# Minibinder design against shikimate kinase

The target is shikimate kinase from Paucidesulfovibrio.

Target sequence: MRRTNIDADQVKKVEVEEPDQTRVYNGGPGEPAVRSAGKSVFFIGPEGSGRREVGRILAARLKLGFVEIADAAALQSALDGDRVVASVDKELLQDEALASTLNAGGVVFYTMAGVQAVAEARGLVVDEECKRRIFAEIDEWEPVFMRMLHFLLPGGLSAEATAASAADKLYMVR

Starting binder: QEAQRRAIARLAKEAKRRIEEFARELDADEDDDEVVYEFLQFIESIDYDNPKRFKRILERLIREFPYILERRARRRRRR

Computed backbone of the complex, before any changes:
């Protein structure tokens, strides 16, 4: 840790050396550069993460329809149809081809949530076993999300603030 | 849990410093304050009881937010 007396010169060296838009942000929204114009918007996360509520609010803001996607046929219909905002059941994302299609055809937001918030949204009694189960679920699924999402959205904010954050990011990468 | 909370606070402080440094290096201005503010709200508003998860998320944010700031800076220079 002490070796990290890395000064601004090292940071500037990294910045100057790599302003290549197509490669700078591997595994994130810059790989390849994401554009939102004309694309549908998809919200992913575990049950209770708020993805549906945030999605409905965003859809209303953008004057788009909101759909819930629970199978591959619904996903394909959403990608083939008029622009929408959608929630996507996470189980679909185990299929890497579907996840890749979703990543290429839309803008994907992950609505993060803490273990307490997830447990409460599911109507569960929050004890140590409940927390361990939810932690295990997040540890199983979050890597799947990280491979194909474009943007994270923080937990702990209201659904409206979260939707506003998503709207700002869509505007930024239009 | 107490040690975990302290480790999380330390990582959050380091992340805030790094993002603020990136914003300064990209010549960010008041128009970009909303992005930096959101990052800080993200870090402070998320309840993480698992340092491994927090580190995973932080690592992603450190990549995502500089990209966001860079895209905004490029749009300003084009105009």
């Amino acid at each position: 840790m002490r070796r990290t007396n890395i000064d601004a010169d090292q940071v500037k060296k990294v910045e100057v050396e790599e302003p290549d838009q197509t490669r700078v942000y591997n595994g994130g929204p810059g790989e390849p550069a994401v554009r939102s114009a004309g694309k549908s918007v998809f919200f992913i996360g575990p049950e209770g993460s708020g993805r549906r509520e945030v999605g409905r609010i965003l859809a209303a803001r953008l004057k788009l329809g909101f759909v819930e996607i629970a199978d591959a046929a619904a996903l394909q219909s959403a990608l083939d149809g008029d622009r929408v905002v959608a929630s996507v059941d996470k189980e679909l994302l185990q299929d890497e081809a579907l996840a890749s299609t979703l990543n290429a055809g839309g803008v994907v937001f992950y609505t993060m949530a803490g273990v307490q918030a997830v447990a409460e949204a599911r109507g569960l009694v929050v004890d140590e076993e409940c927390k361990r189960r939810i932690f295990a679920e997040i540890d199983e699924w979050e890597p799947v999300f990280m491979r194909m999402l474009h943007f994270l959205l923080p937990g702990g904010l209201s659904a409206e603030a979260t939707a506003a954050s998503a709207a700002d990011k869509l505007y930024m990468v239009r | 849990q107490e040690a975990q909370r302290r480790a999380i606070a330390r990582l959050a402080k380091e992340a805030k410093r790094r993002i603020e440094e990136f914003a300064r290096e990209l010549d960010a201005d008041e128009d970009d304050d909303e992005v930096v503010y959101e990052f800080l709200q993200f870090i402070e508003s998320i309840d993480y009881d698992n340092p491994k998860r927090f580190k995973r998320i932080l690592e992603r944010l450190i990549r995502e937010f500089p990209y966001i700031l860079e895209r905004r800076a490029r749009r300003r220079r084009r105009r």

All structures and binding effects here come from computation, not measurement.

## Round 1

Predict how R to Y at position 60 and L to F at position 61 shift the binder's affinity.

Result: Downward; affinity likely drops. The variant has no reliable pose. Binder R60 hydrogen-bonds to the backbone of target M146, L149 and H150, while binder L61 rests against target L152. Two rings may fit poorly here, though neither can be blamed alone.

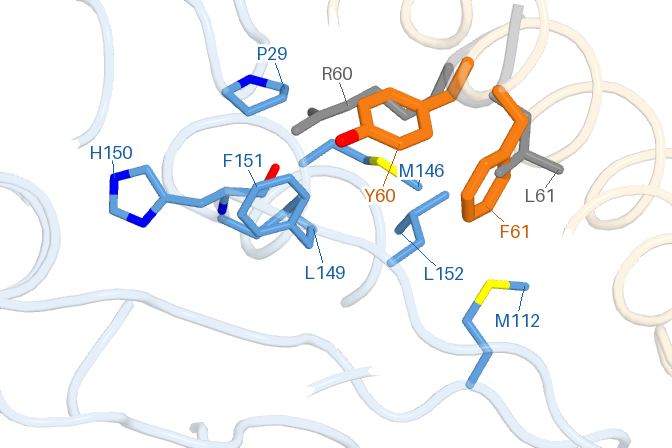
R to Y at position 60 and L to F at position 61 near target M146 and L152, with old side chains gray, new ones orange and target residues blue. These views use one predicted model apiece and draw its polar contacts as dashes; some don't hold up in repeat predictions, and the text doesn't count them.

## Round 2

Is predicted binding lower or higher after E to I at position 38 and R to A at position 63?

Result: Much lower. The variant cannot be placed with confidence. Isoleucine cannot make binder E38's hydrogen bond to target S165, and binder R63 only grazes target Y25. These modest contacts hardly explain so large a drop.

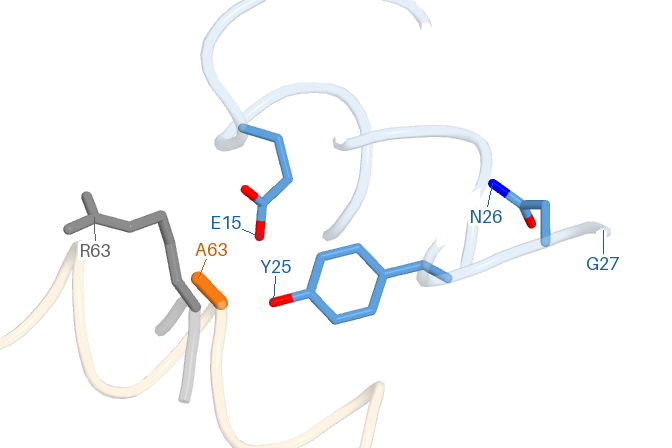
R to A at position 63, near target Y25 and N26.

## Round 3

Where do E to F at position 38 and E to D at position 64 leave predicted binding, relative to the best design so far?

Result: Behind it. The pose is uncertain. Besides giving up the bond to target S165, the variant shortens binder E64, which lies against target F151 and hydrogen-bonds to the backbone of target L152. Aspartate may not reach that far.

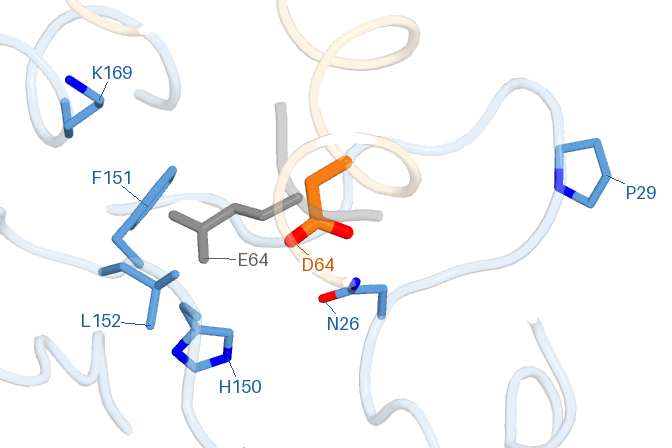
E to D at position 64, near target F151 and L152.

## Round 4

What is the expected outcome of E to Q at position 25 and R to W at position 56?

Result: Probably much diminished binding. No dependable pose emerges. Binder E25 has no steady target contact, but binder R56 forms salt bridges with target D139 and E142. Putting a bulky, uncharged ring beside these acids is the likelier cause.

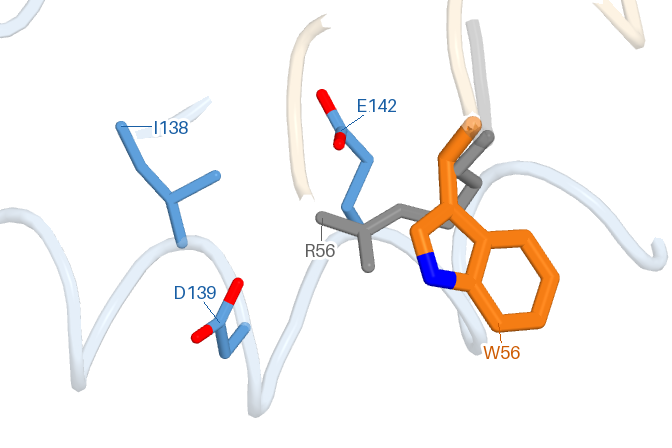
R to W at position 56, near target D139 and E142.

## Round 5

Predict how Y to M at position 67 and R to E at position 75 shift affinity.

Result: Neither direction; affinity is likely about unchanged. Binder E75 replaces a like-charge encounter with a salt bridge to target R174. However, binder Y67's packing on target Y25 gives way to a faint touch on target V24, and binder E64 loses its contacts as the pose moves. Gains and losses may cancel, and the starting design stays.

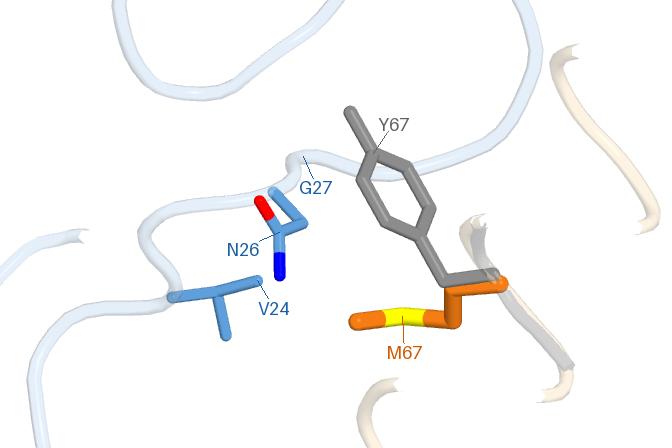
Y to M at position 67, near target V24 and N26.

## Round 6

Is predicted binding lower or higher after E to F at position 38 and P to L at position 66?

Result: Higher. Both swaps carry forward. Binder F38 trades one hydrogen bond for packing against target S165, D168, K169 and M172, whose side-chain carbons can support a ring. In the shifted pose, binder V35 also meets target M172. Position 66 has no steady contact either way, but removing proline may stabilize the third helix, so credit cannot be divided. The same F38 appears in round 3, which casts suspicion on D64 there.

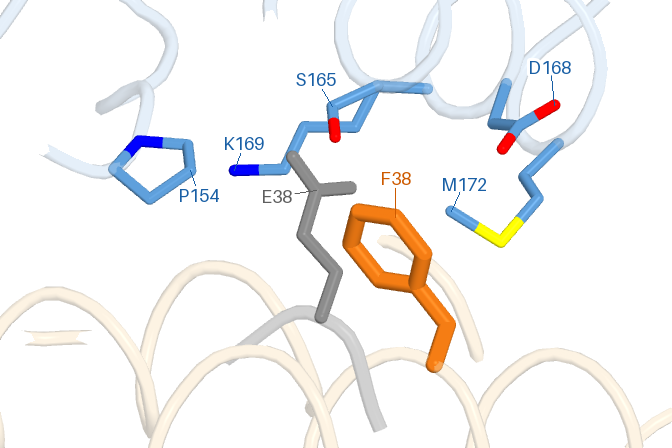
E to F at position 38, near target S165, D168, K169 and M172.

## Round 7

Where do D to T at position 32 and F to D at position 42 leave predicted binding, relative to the best design so far?

Result: About level with it. Binder position 32 stays off the interface. At position 42, aspartate loses the ring's packing on target L153, keeps target P154 and forms a salt bridge with target K169. Charge pairing may make up for the lost packing. Neither swap is kept.

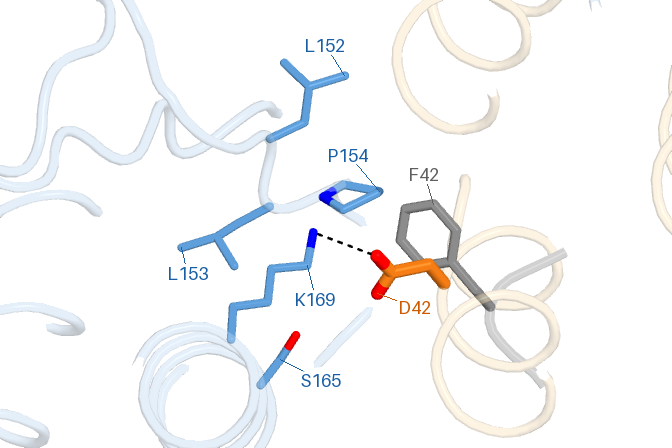
F to D at position 42, near target L153, P154 and K169.

## Round 8

What is the expected outcome of I to Q at position 57 and R to A at position 71?

Result: Probably much diminished binding. The model settles on no clear pose. Binder I57 packs against target M112, a nonpolar contact poorly suited to glutamine. Binder R71 touches target V173 and hydrogen-bonds to its backbone, which alanine's side chain cannot do. Either loss could matter.

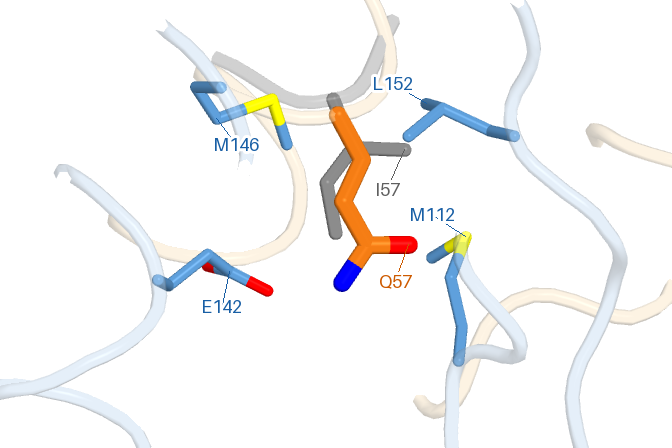
I to Q at position 57, near target M112, M146 and L152.

## Round 9

Predict how R to E at position 18 and I to Q at position 57 shift affinity.

Result: Sharply downward; affinity likely falls far. The pose is again unreliable. Binder R18 makes no steady target contact, and Q57 is common to both large drops. This suggests that the surface at target M112 needs a hydrophobic partner, although the charge reversal could affect the binder's fold.

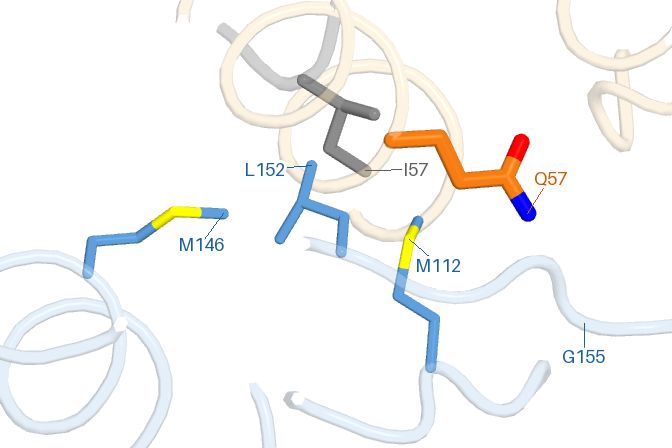
I to Q at position 57, near target M112, L152 and G155.

## Round 10

Is predicted binding lower or higher after E to R at position 59 and L to I at position 61?

Result: Neither; essentially the same. Binder position 59 has no lasting contact before or after. Isoleucine, which branches closer to the backbone, only brushes target L152, where leucine packs. The position seems to tolerate this small change, but neither swap carries forward.

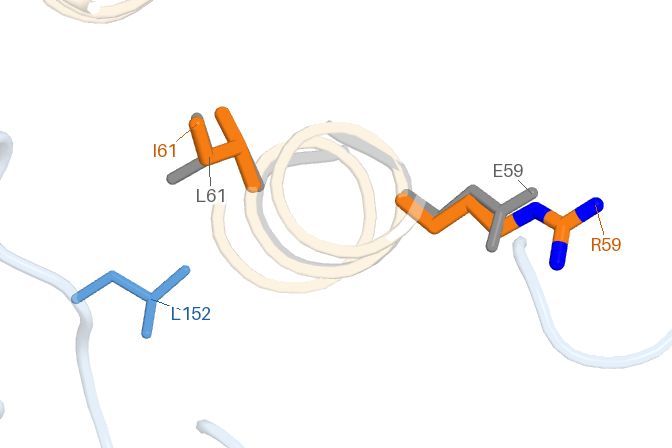
E to R at position 59 and L to I at position 61, with target L152.

## Round 11

Where do R to Y at position 71 and R to V at position 72 leave predicted binding, relative to the best design so far?

Result: Behind it. Binder Y71 reaches beyond arginine's contact with target V173, packing on target P32, R35 and M172 too. But V72 loses the hydrogen bond to target M172's backbone, and binder R75 loses its bond to target R174's backbone. Those losses may outweigh the added packing.

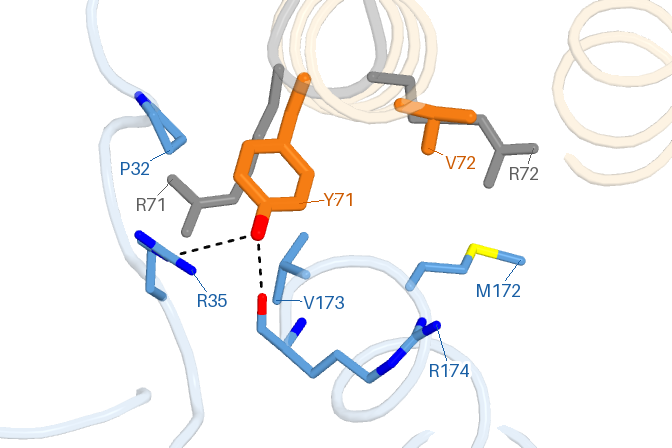
R to Y at position 71 and R to V at position 72, near target R35, M172 and V173.

## Round 12

What is the expected outcome of R to Y at position 71 and R to K at position 72?

Result: Probably diminished binding. Binder Y71 hydrogen-bonds to target R35 and the backbone of target V173 and R174. Lysine retains the charge at position 72, yet scarcely touches target M172 and loses the backbone bond. Charge alone apparently does not rescue the pair, though Y71 could be the liability in both rounds.

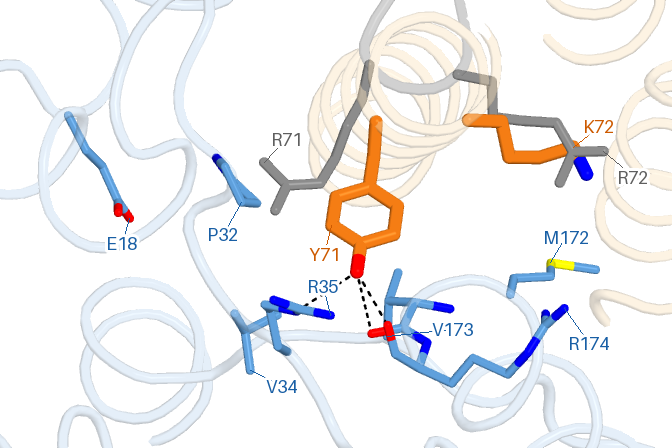
R to Y at position 71 and R to K at position 72, near target R35, M172 and R174.

## Round 13

Predict how R to H at position 56 and I to L at position 62 shift affinity.

Result: Sharply downward; affinity likely falls far. No trustworthy pose is found. Binder R56 now only grazes target E142, and binder I62 has no steady contact, so the contacts explain little. As in round 4, removing a positive charge near the target's acids may be costly.

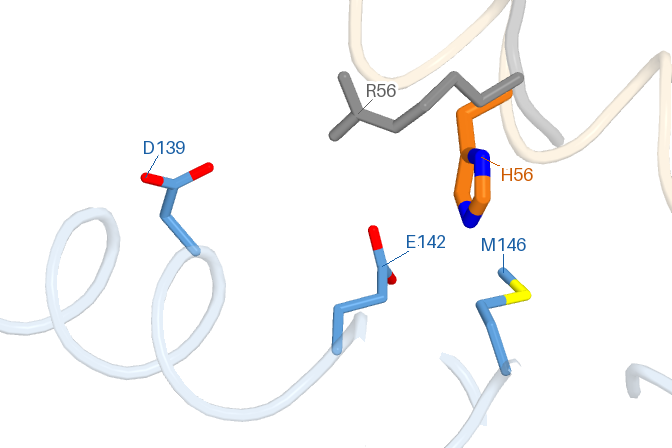
R to H at position 56, near target D139 and E142.

## Round 14

Is predicted binding lower or higher after F to Y at position 39 and Y to T at position 48?

Result: Much higher. Both swaps carry forward. Binder Y39 packs on target K169, which phenylalanine only skims. Loop residue T48 gives up tyrosine's contact with target M112, but the pose shifts: binder F42 reaches M112, and binder S45 packs on target P154 and makes a backbone hydrogen bond with target G156. A smaller loop residue may let the binder settle closer, although neither swap is tested alone.

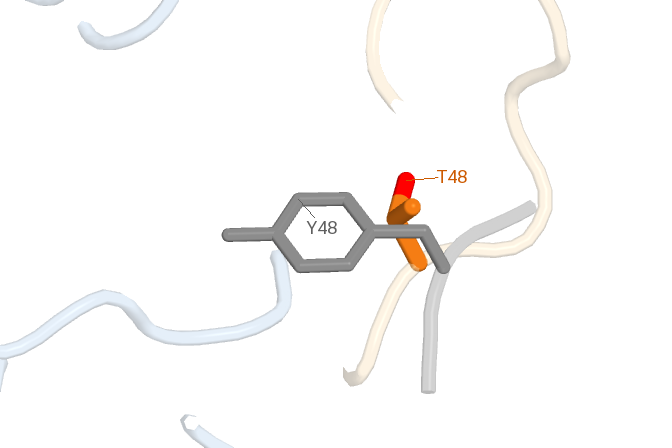
Y to T at position 48, with no target residue close enough to draw.

## Round 15

Where do F to D at position 42 and R to F at position 60 leave predicted binding, relative to the best design so far?

Result: Ahead of it. Both swaps are kept. Binder D42 sheds much of the ring's packing but keeps target P154 and pairs with the charge of target K169. Binder F60 loses arginine's backbone hydrogen bonds while still covering target M146, L149 and L152, a greasy patch suited to phenylalanine. Binder I46 and D47 also gain contacts with target P154. The level outcome with D42 in round 7 points toward F60, but the surrounding sequence differs.

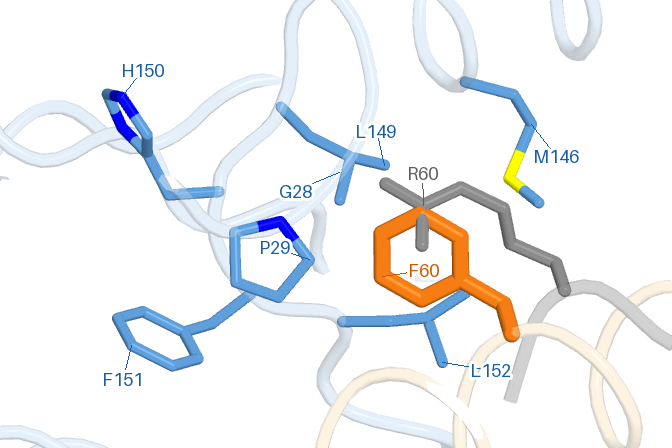
R to F at position 60, near target M146, L149 and L152.

## Round 16

What is the expected outcome of D to K at position 42 and F to Y at position 60?

Result: Probably much diminished binding. Binder K42 hydrogen-bonds to target S165, but replaces the salt bridge to target K169 with a like charge. Y60 brings a hydroxyl to the nonpolar patch and loses target L149. Binder D47 also lets go of target G114. Either swap may be responsible, and neither is kept.

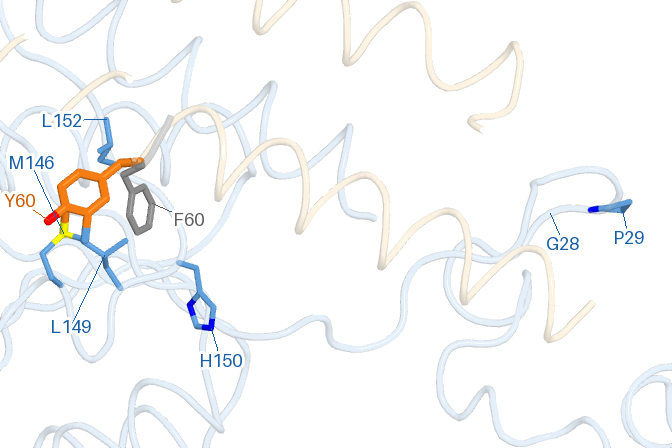
F to Y at position 60, near target M146, L149 and L152.

## What this target wants

The best design overall comes from round 15, with predicted binding far stronger than the start and a confidently modelled interface.

Final binder: QEAQRRAIARLAKEAKRRIEEFARELDADEDDDEVVYFYLQDIESIDTDNPKRFKRILEFLIREFLYILERRARRRRRR

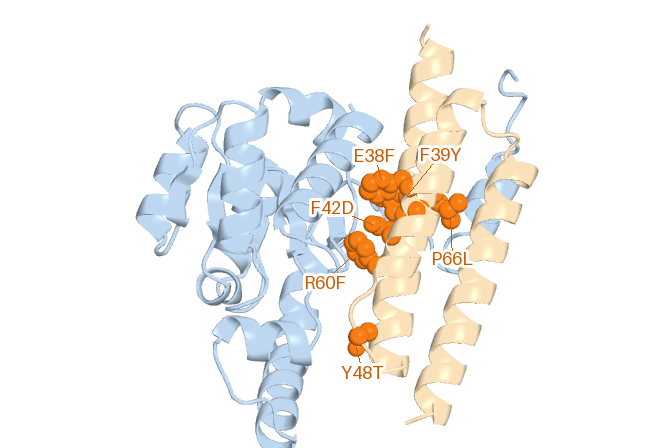
The final complex, with the target pale blue, the binder pale orange and side chains that differ from the start as orange spheres.

The predictions favor a hydrophobic center: binder I57, F60 and an aliphatic residue at position 61 against target M112, M146, L149 and L152. They also favor rings at positions 38 and 39 beside target K169, with binder V35, F38 and I68 meeting target M172.

Around this center, they favor binder R53 and R56 facing target E142, and binder D42 and E64 facing target K169, although phenylalanine also serves at position 42. A small residue at position 48 may help binder residues 45 to 47 lie along target residues 154 to 157. Binder R72 and R75 bond to the backbone at the target's C-terminal end.

With the caution that every swap is tested in a pair, the predictions argue against glutamine at position 57, tyrosine at 60, lysine at 42, shortening E64, and replacing the arginines at 56, 71 or 72.